The binder covered a surface of β-strands and an adjoining loop on a DUF11 domain-containing protein from Alphaproteobacteria.

Target sequence: MRNLLLFGSLACLAAGGVAANSGVAIEKSVYVERADVRAGKPVRALEPAEEVRKGDTVVLMLEWNAPGRERSFTVSSRVPRDLAFQRSGGKAPQVSIDGGRNWGDLAELRIGARRASPEDVTHLRWQVSNAEAALGRGVLTYSAIVR

Starting 69-residue minibinder: DKLEVDIFENENNVIFKFKVGKEPADYLALPKKDIEKLSFEELVEILASFVSKSFGEEYAEKFKEEALQ

In silico complex, binder last:
């Protein structure tokens, strides 16, 4: 039972789509935050997400490489169905709550009369500026909660 | 509320986790190759900039003050 759940959860997490302009390579990694105890004290650990459970916090990392100093580009990523988006700080992405049809700042999106919540997010995209692209590599991250 | 910082790494990156109170934590990953080129002060400025965007200037300035002592 645990092995079947892990395969299902991990496969869904890994199946999230990632796209970028031609000449930009993307590598996706997923980590899970675990509670641990070291020397009798509670600590937190961030481990490759080989086993996840409902309520776990995961961190998705999108490592990009753009050799040849490509101009600005966009990285997009689908949030797997089994994940509820939580946060992507620093470089704020545009988000979609409708499968990539409409995009905007999360705070400005609505579902009918109510404001969208992070868990309504289905897709993310980041604009990597000319200056950032000229560095040749970088990492974009977001956190989510396993449903 | 207090800014909490945890540091993790994988093969190619260092991952900084920042958390304030009940707000969701935020994570910044930096390639090790890029960190190796930075002075400590330059790294602190990058981290403080991230903290400012995530949690506000007050926490970023406190972070810098404590890190550079």
């Amino acid at each position: 039972m645990r092995n079947l759940l892990l395969f299902g959860s991990l496969a869904c997490l890994a199946a999230g789509g990632v796209a970028a302009n031609s000449g930009v390579a993307i590598e996706k990694s997923v980590y899970v935050e675990r509670a641990d105890v070291r020397a009798g004290k509670p600590v937190r650990a961030l481990e490759p997400a080989e086993e996840v459970r409902k309520g776990d916090t995961v961190v998705l990392m999108l490592e990009w490489n753009a050799p040849g100093r490509e101009r600005s580009f966009t990285v997009s990523s689908r949030v797997p169905r089994d994940l509820a988006f939580q946060r992507s700080g620093g470089k704020a992405p545009q988000v979609s709550i409708d499968g990539g049809r409409n995009w905007g700042d999360l705070a400005e999106l609505r579902i009918g009369a109510r404001r969208a919540s992070p868990e309504d997010v289905t897709h993310l995209r980041w604009q990597v500026s000319n200056a950032e692209a000229a560095l040749g590599r970088g990492v974009l991250t977001y956190s989510a909660i396993v449903r | 509320d207090k800014l909490e910082v945890d540091i993790f790494e994988n093969e190619n990156n260092v991952i900084f986790k920042f958390k304030v109170g009940k707000e969701p934590a935020d994570y910044l990953a930096l390639p090790k190759k890029d960190i190796e080129k930075l002075s400590f002060e330059e790294l602190v400025e990058i981290l403080a900039s991230f903290v400012s965007k995530s949690f506000g200037e007050e926490y970023a300035e406190k972070f810098k003050e404590e890190a550079l002592q």

Structures and binding outcomes alike were predictions, unsupported by experimental measurement. Each mutant was compared with the parent sequence, the best design up to that point, and only improvements were carried forward. Edited positions always belong to the binder.

## Mutant 1

The edit lysine 37 to tyrosine removed a positive charge in the first helix, near target Arg137. Relative to the parent sequence, predicted binding was unchanged. Tyrosine made no steady contact, and the repulsion it relieved had probably been minor.

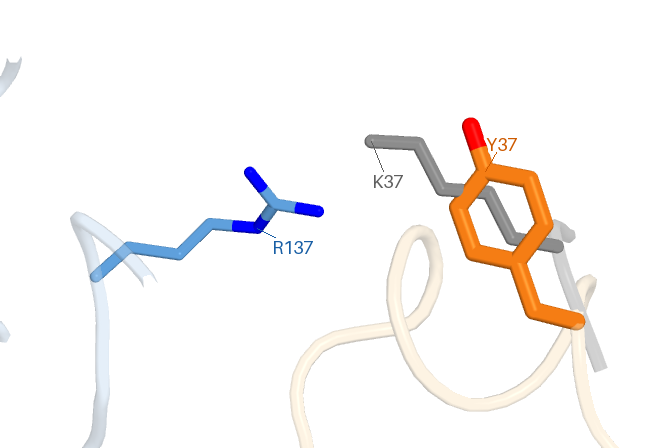
Lysine 37 to tyrosine near target Arg137, with the old side chain gray, the new one orange and target residues blue. These views use one predicted model apiece and draw its polar contacts as dashes; the text follows the consensus of the predictions, so the two can differ.

## Mutant 2

Phenylalanine 8 to leucine replaced a first-strand ring that lay against target Arg44, Ala45 and Leu46. This mutant was predicted to bind far worse than the parent sequence. Leucine lost Ala45, suggesting that the patch needed a broad, flat side chain.

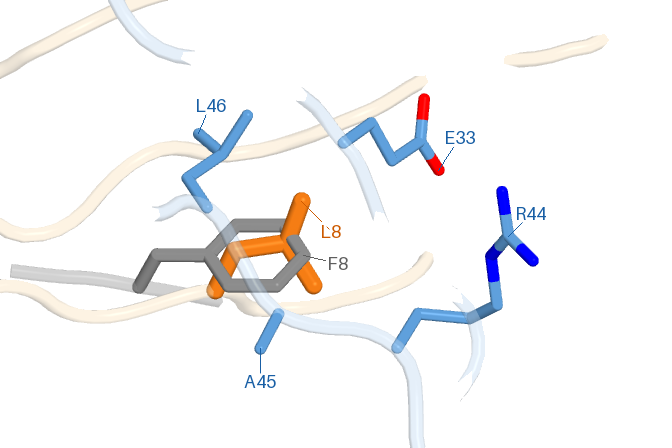
Phenylalanine 8 to leucine, with target Arg44, Ala45 and Leu46.

## Mutant 3

Phenylalanine 50 to tyrosine added a hydroxyl to a second-helix ring resting on target Gly89 and Gly90. The edit improved computed binding and was kept. Tyrosine touched only Gly90, while binder Asp26 lost its salt bridge and hydrogen bond to the target, so the contacts did not explain the gain.

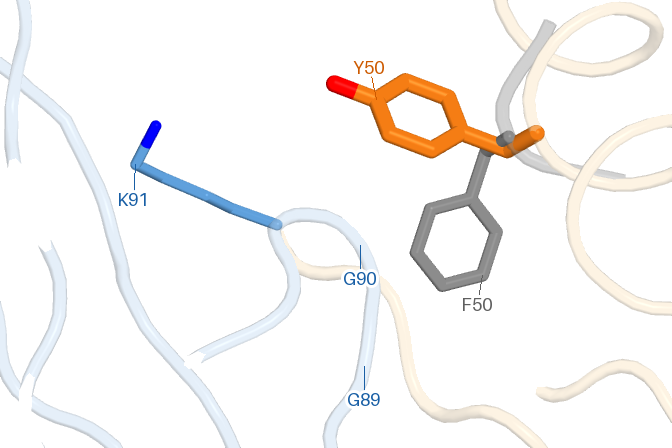
Phenylalanine 50 to tyrosine, with target Gly89, Gly90 and Lys91.

## Mutant 4

Aspartate 34 to tryptophan removed the first helix's salt bridge to target Arg137. The modelled interface was plausibly as stable as before. Tryptophan lay against target Leu135 and Gly138, perhaps offsetting the lost charge pair.

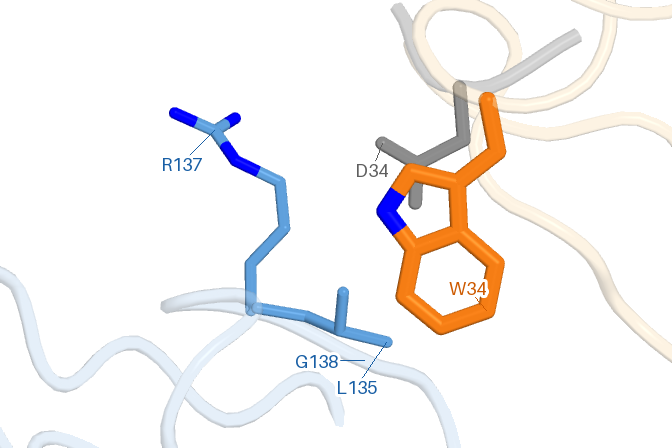
Aspartate 34 to tryptophan, with target Leu135, Arg137 and Gly138.

## Mutant 5

Asparagine 13 to glutamine lengthened a second-strand residue that touched target Met61 and hydrogen-bonded to Glu63. Predicted binding deteriorated sharply. Glutamine kept the hydrogen bond but traded Met61 for target Val139, suggesting that the shorter amide fitted better.

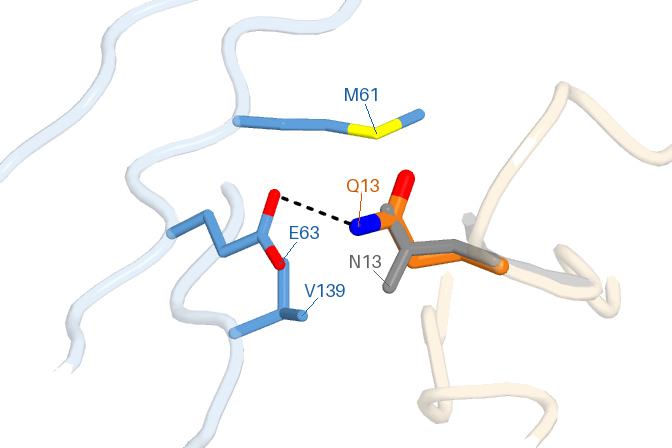
Asparagine 13 to glutamine, with target Met61, Glu63 and Val139.

## Mutant 6

Glutamate 23 to aspartate was combined with tyrosine 27 to aspartate in the loop following the second strand. Glu23 had paired with target Arg87, while Tyr27 had touched target Thr57, Val59 and Ser143 and hydrogen-bonded to Glu33 and, through the backbone, Thr141. The pair seemed to hurt predicted binding severely, and no reliable binding pose emerged. Replacing a well-packed ring with an acid near target Glu33 was a plausible cause, although the edits were not separated here.

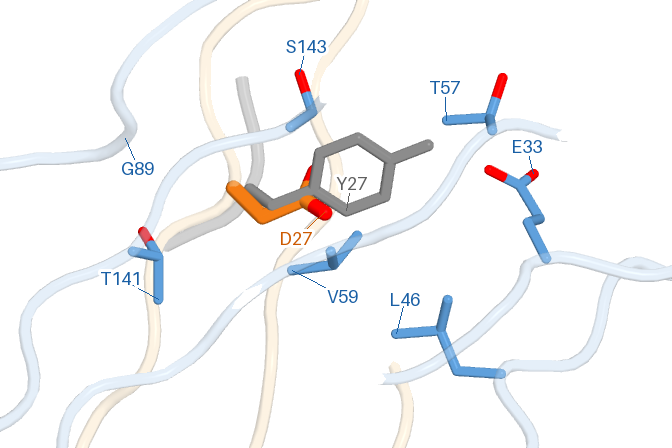
Tyrosine 27 to aspartate, overlaid on the parent's pose, with target Glu33, Thr57, Val59, Thr141 and Ser143.

## Mutant 7

Alanine 25 to aspartate altered a loop residue that only grazed target Gln86, Arg87 and Ser143. Against the parent sequence, computed binding fell steeply. The new carboxylate sat near target Glu33, which probably repelled it, and binder Phe55 lost contact with Arg87.

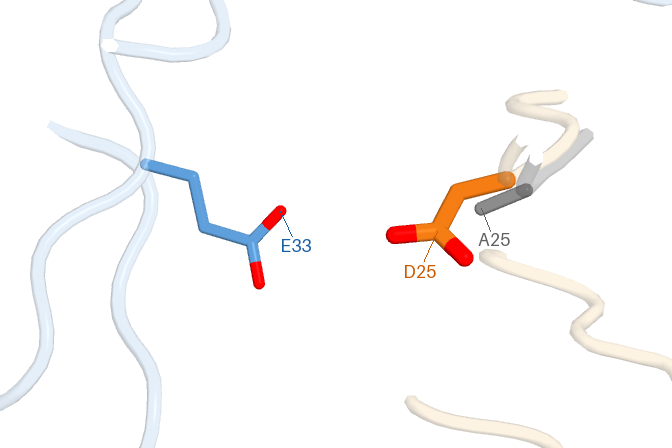
Alanine 25 to aspartate, with target Glu33.

## Mutant 8

Lysine 17 to glycine removed a second-strand side chain that formed a salt bridge with target Glu33 but also lay near Arg44. The mutant was expected to bind as well as the parent sequence. Glycine made no lasting contact, but binder Glu4 and Asp6 gained salt bridges to Arg44, which may have compensated.

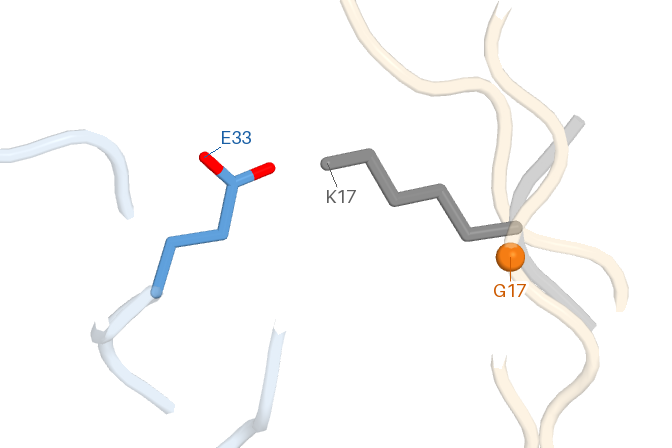
Lysine 17 to glycine, with target Glu33.

## Mutant 9

Leucine 28 to proline changed a loop residue that scarcely reached target Gly90. The edit strengthened predicted binding and joined the parent sequence. Proline settled against target Gly89, binder Lys53 hydrogen-bonded to the Gly90 backbone, and binder Asn13 and Pro31 gained contacts with target Val139 and Gly138, respectively. Proline restricts backbone rotation and may have held the loop in a favorable shape.

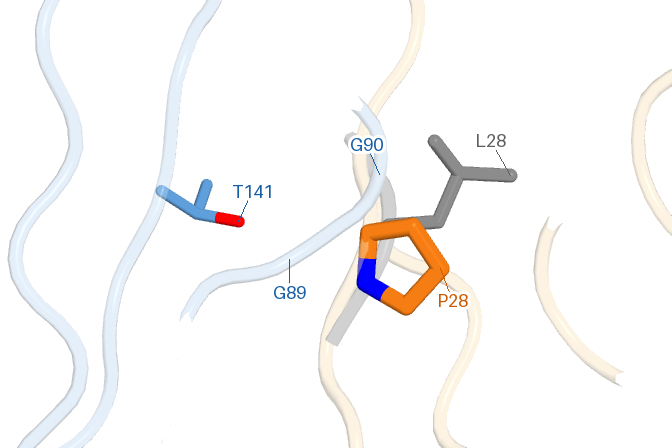
Leucine 28 to proline, with target Gly89, Gly90 and Thr141.

## Mutant 10

Alanine 29 to valine enlarged a third-strand residue facing target Val139. The modelled interface was plausibly much less stable. Valine additionally reached target Met61 and Thr141, but binder Asn13 and Ile15 both lost Met61, so the extra bulk probably displaced its neighbors.

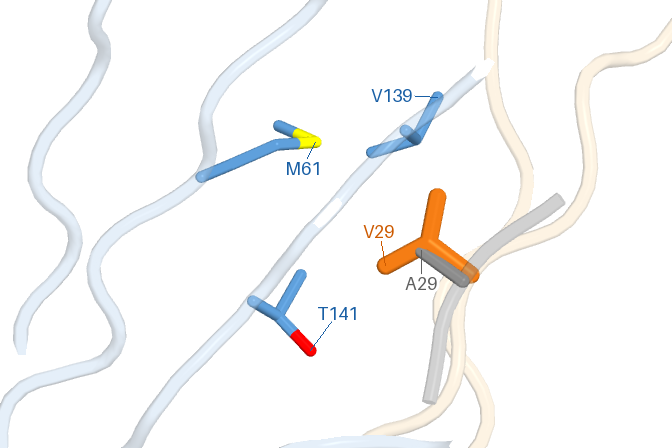
Alanine 29 to valine, with target Met61, Val139 and Thr141.

## Mutant 11

Asparagine 13 to tyrosine replaced the amide then touching target Met61, Glu63 and Val139. Predicted binding declined relative to the parent sequence. Tyrosine kept these partners and the Glu63 hydrogen bond, while binder Pro31 lost target Gly138. As with glutamine, a larger side chain appeared less suitable, though the contacts gave no clear cause.

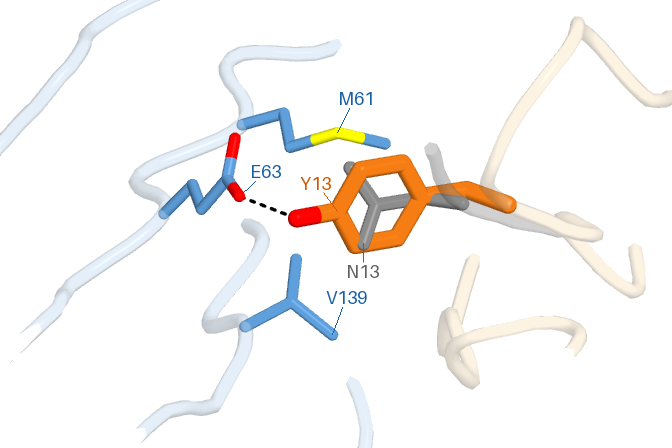
Asparagine 13 to tyrosine, with target Met61, Glu63 and Val139.

## Mutant 12

Proline 24 to lysine changed a loop residue that rested on target Gln86 and made a backbone hydrogen bond to Arg87. The edit appeared very damaging to computed binding, and the mutant could not be placed with confidence. Lysine may have loosened the loop while bringing positive charge near Arg87.

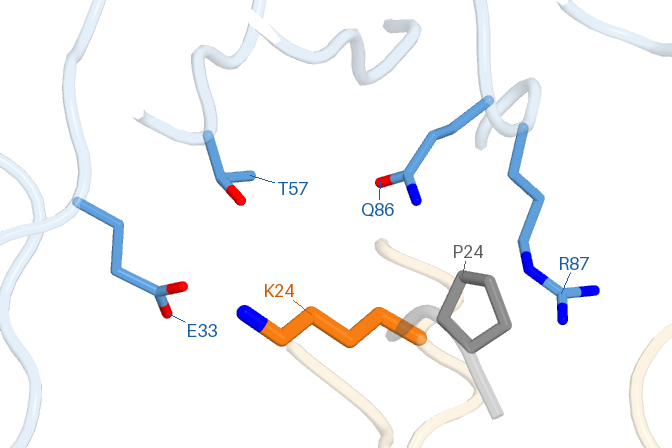
Proline 24 to lysine, overlaid on the parent's pose, with target Gln86 and Arg87.

## Mutant 13

Glutamate 23 to tyrosine and alanine 29 to histidine replaced the residues contacting target Arg87 and Val139, respectively. Predicted binding dropped far below that of the parent sequence, with no dependable pose. Crowding at position 29 would agree with the valine mutant, but the lost Arg87 salt bridge could also have contributed.

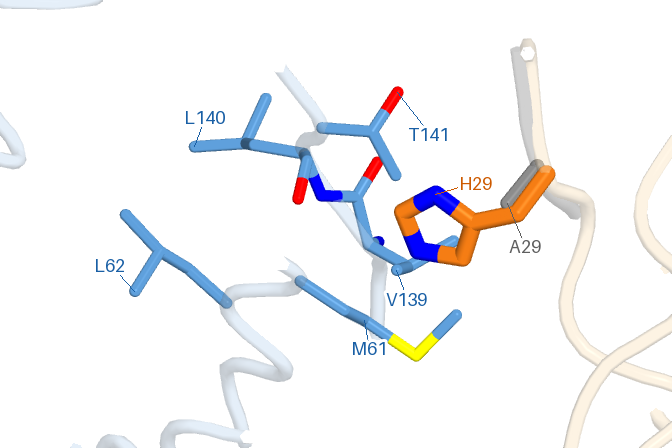
Alanine 29 to histidine, overlaid on the parent's pose, with target Met61, Val139 and Thr141.

## Mutant 14

Aspartate 26 to glutamate extended a loop residue lying against target Arg87. This mutant was predicted to bind much more weakly than the parent sequence. Its pose was unresolved, leaving the cause uncertain, although the longer reach may have put the charge in an unsuitable spot.

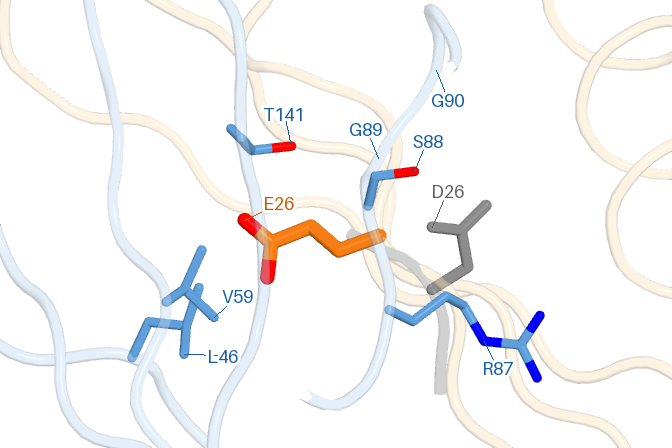
Aspartate 26 to glutamate, overlaid on the parent's pose, with target Arg87, Ser88, Gly89 and Gly90.

## Mutant 15

Asparagine 12 to arginine accompanied aspartate 26 to methionine. Both sat in loops, where Asn12 had brushed target Glu63 and Asp26 had touched target Arg87. Together they improved computed binding, and both were retained. Arginine formed salt bridges with target Glu27 and Glu63, while methionine, long but uncharged, lay against Arg87 and Gly89. Either could have produced the gain, since neither was tested alone.

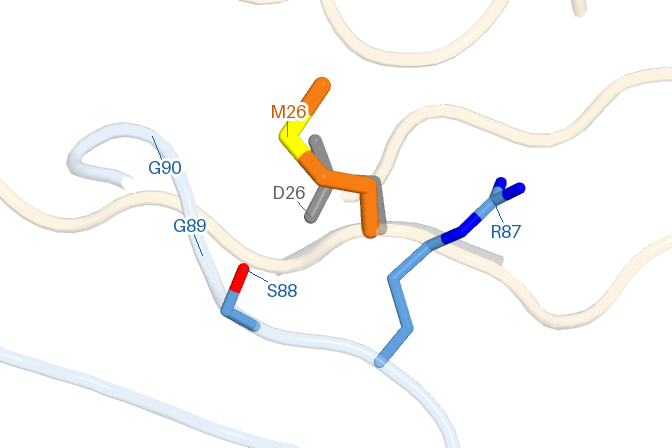
Aspartate 26 to methionine, with target Arg87, Ser88, Gly89 and Gly90.

## Mutant 16

Glutamate 23 to aspartate, now alone, shortened the acid paired with target Arg87. The predicted interface was about as stable as before. Aspartate hardly reached Arg87, so that salt bridge seemed dispensable. This pointed to the Tyr27 edit as the main problem in mutant 6, although the parent sequence had since changed.

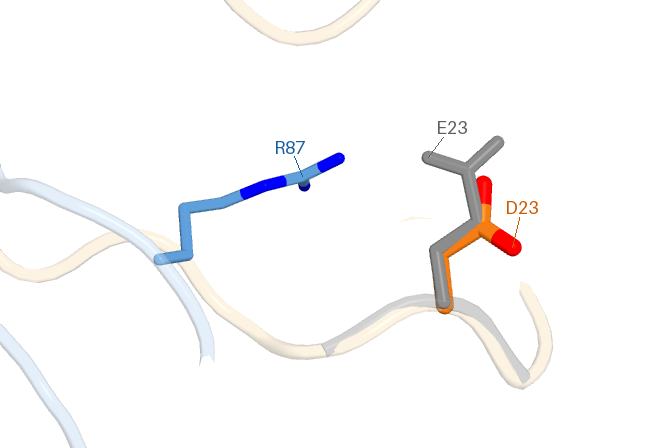
Glutamate 23 to aspartate, with target Arg87.

## Mutant 17

Serine 54 to methionine enlarged a second-helix residue at the fringe of target Arg87. Computed binding held steady. The new side chain and binder Pro24 packed against Arg87, but binder Met26 and Phe55 lost it, apparently an even exchange.

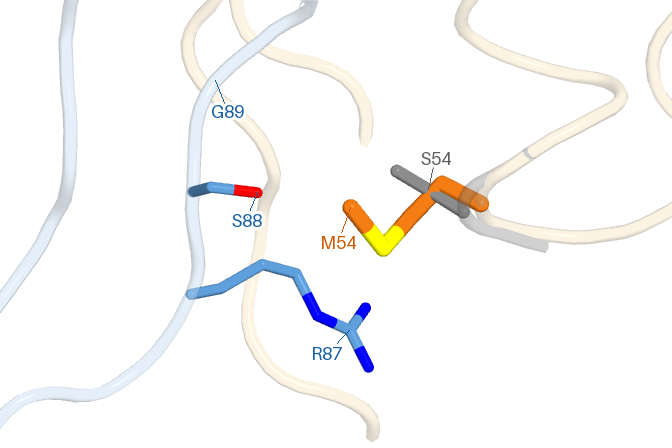
Serine 54 to methionine, with target Arg87, Ser88 and Gly89.

## Mutant 18

Aspartate 34 to histidine replaced the acid that touched and paired with target Arg137. The edit seemed neutral for predicted binding. Histidine contacted target Leu135 and Arg137, again suggesting that packing could substitute for this salt bridge.

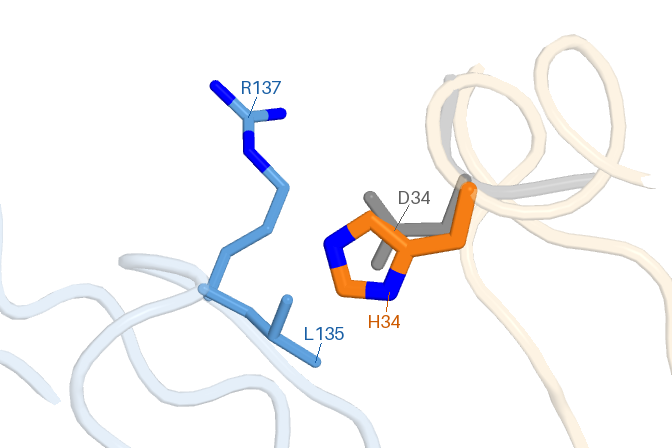
Aspartate 34 to histidine, with target Leu135 and Arg137.

## What the predictions favored

The best design was mutant 15, carrying phenylalanine 50 to tyrosine, leucine 28 to proline, asparagine 12 to arginine and aspartate 26 to methionine. It had a confidently modelled interface and was predicted to bind far better than the starting design.

Final sequence: DKLEVDIFENERNVIFKFKVGKEPAMYPALPKKDIEKLSFEELVEILASYVSKSFGEEYAEKFKEEALQ

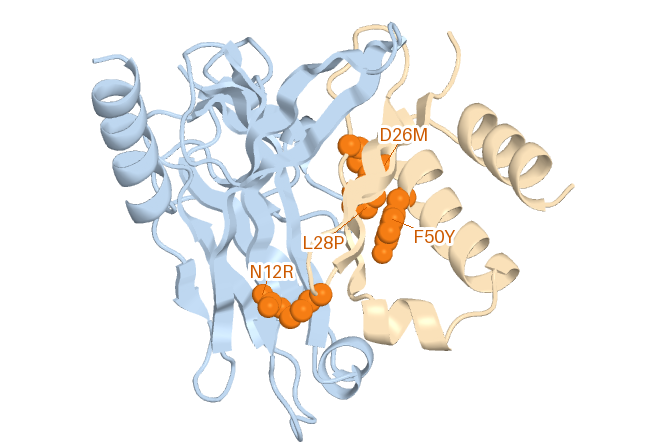
The final complex, with the target pale blue, the binder pale orange and side chains differing from the start shown as orange spheres.

The predictions favored a binder with an aromatic ring at position 8 over target Arg44 to Leu46, a short amide at 13 beside target Met61 and Glu63, and a small residue at 29 against target Val139. In the binder's loop, they favored prolines at 24 and 28, an uncharged alanine at 25 and, probably, tyrosine at 27. Tyrosine was preferred at 50, over target Gly90. Binder Arg12, facing two target glutamates, and Met26, against the target's Arg87 and Gly89, were supported only as a pair.

The salt bridges from binder positions 17, 23 and 34 appeared individually expendable, and positions 37 and 54 tolerated the edits tried. The predictions argued against added bulk at 13 or 29, a smaller side chain at 8, lysine at 24, glutamate at 26 and new negative charge near target Glu33.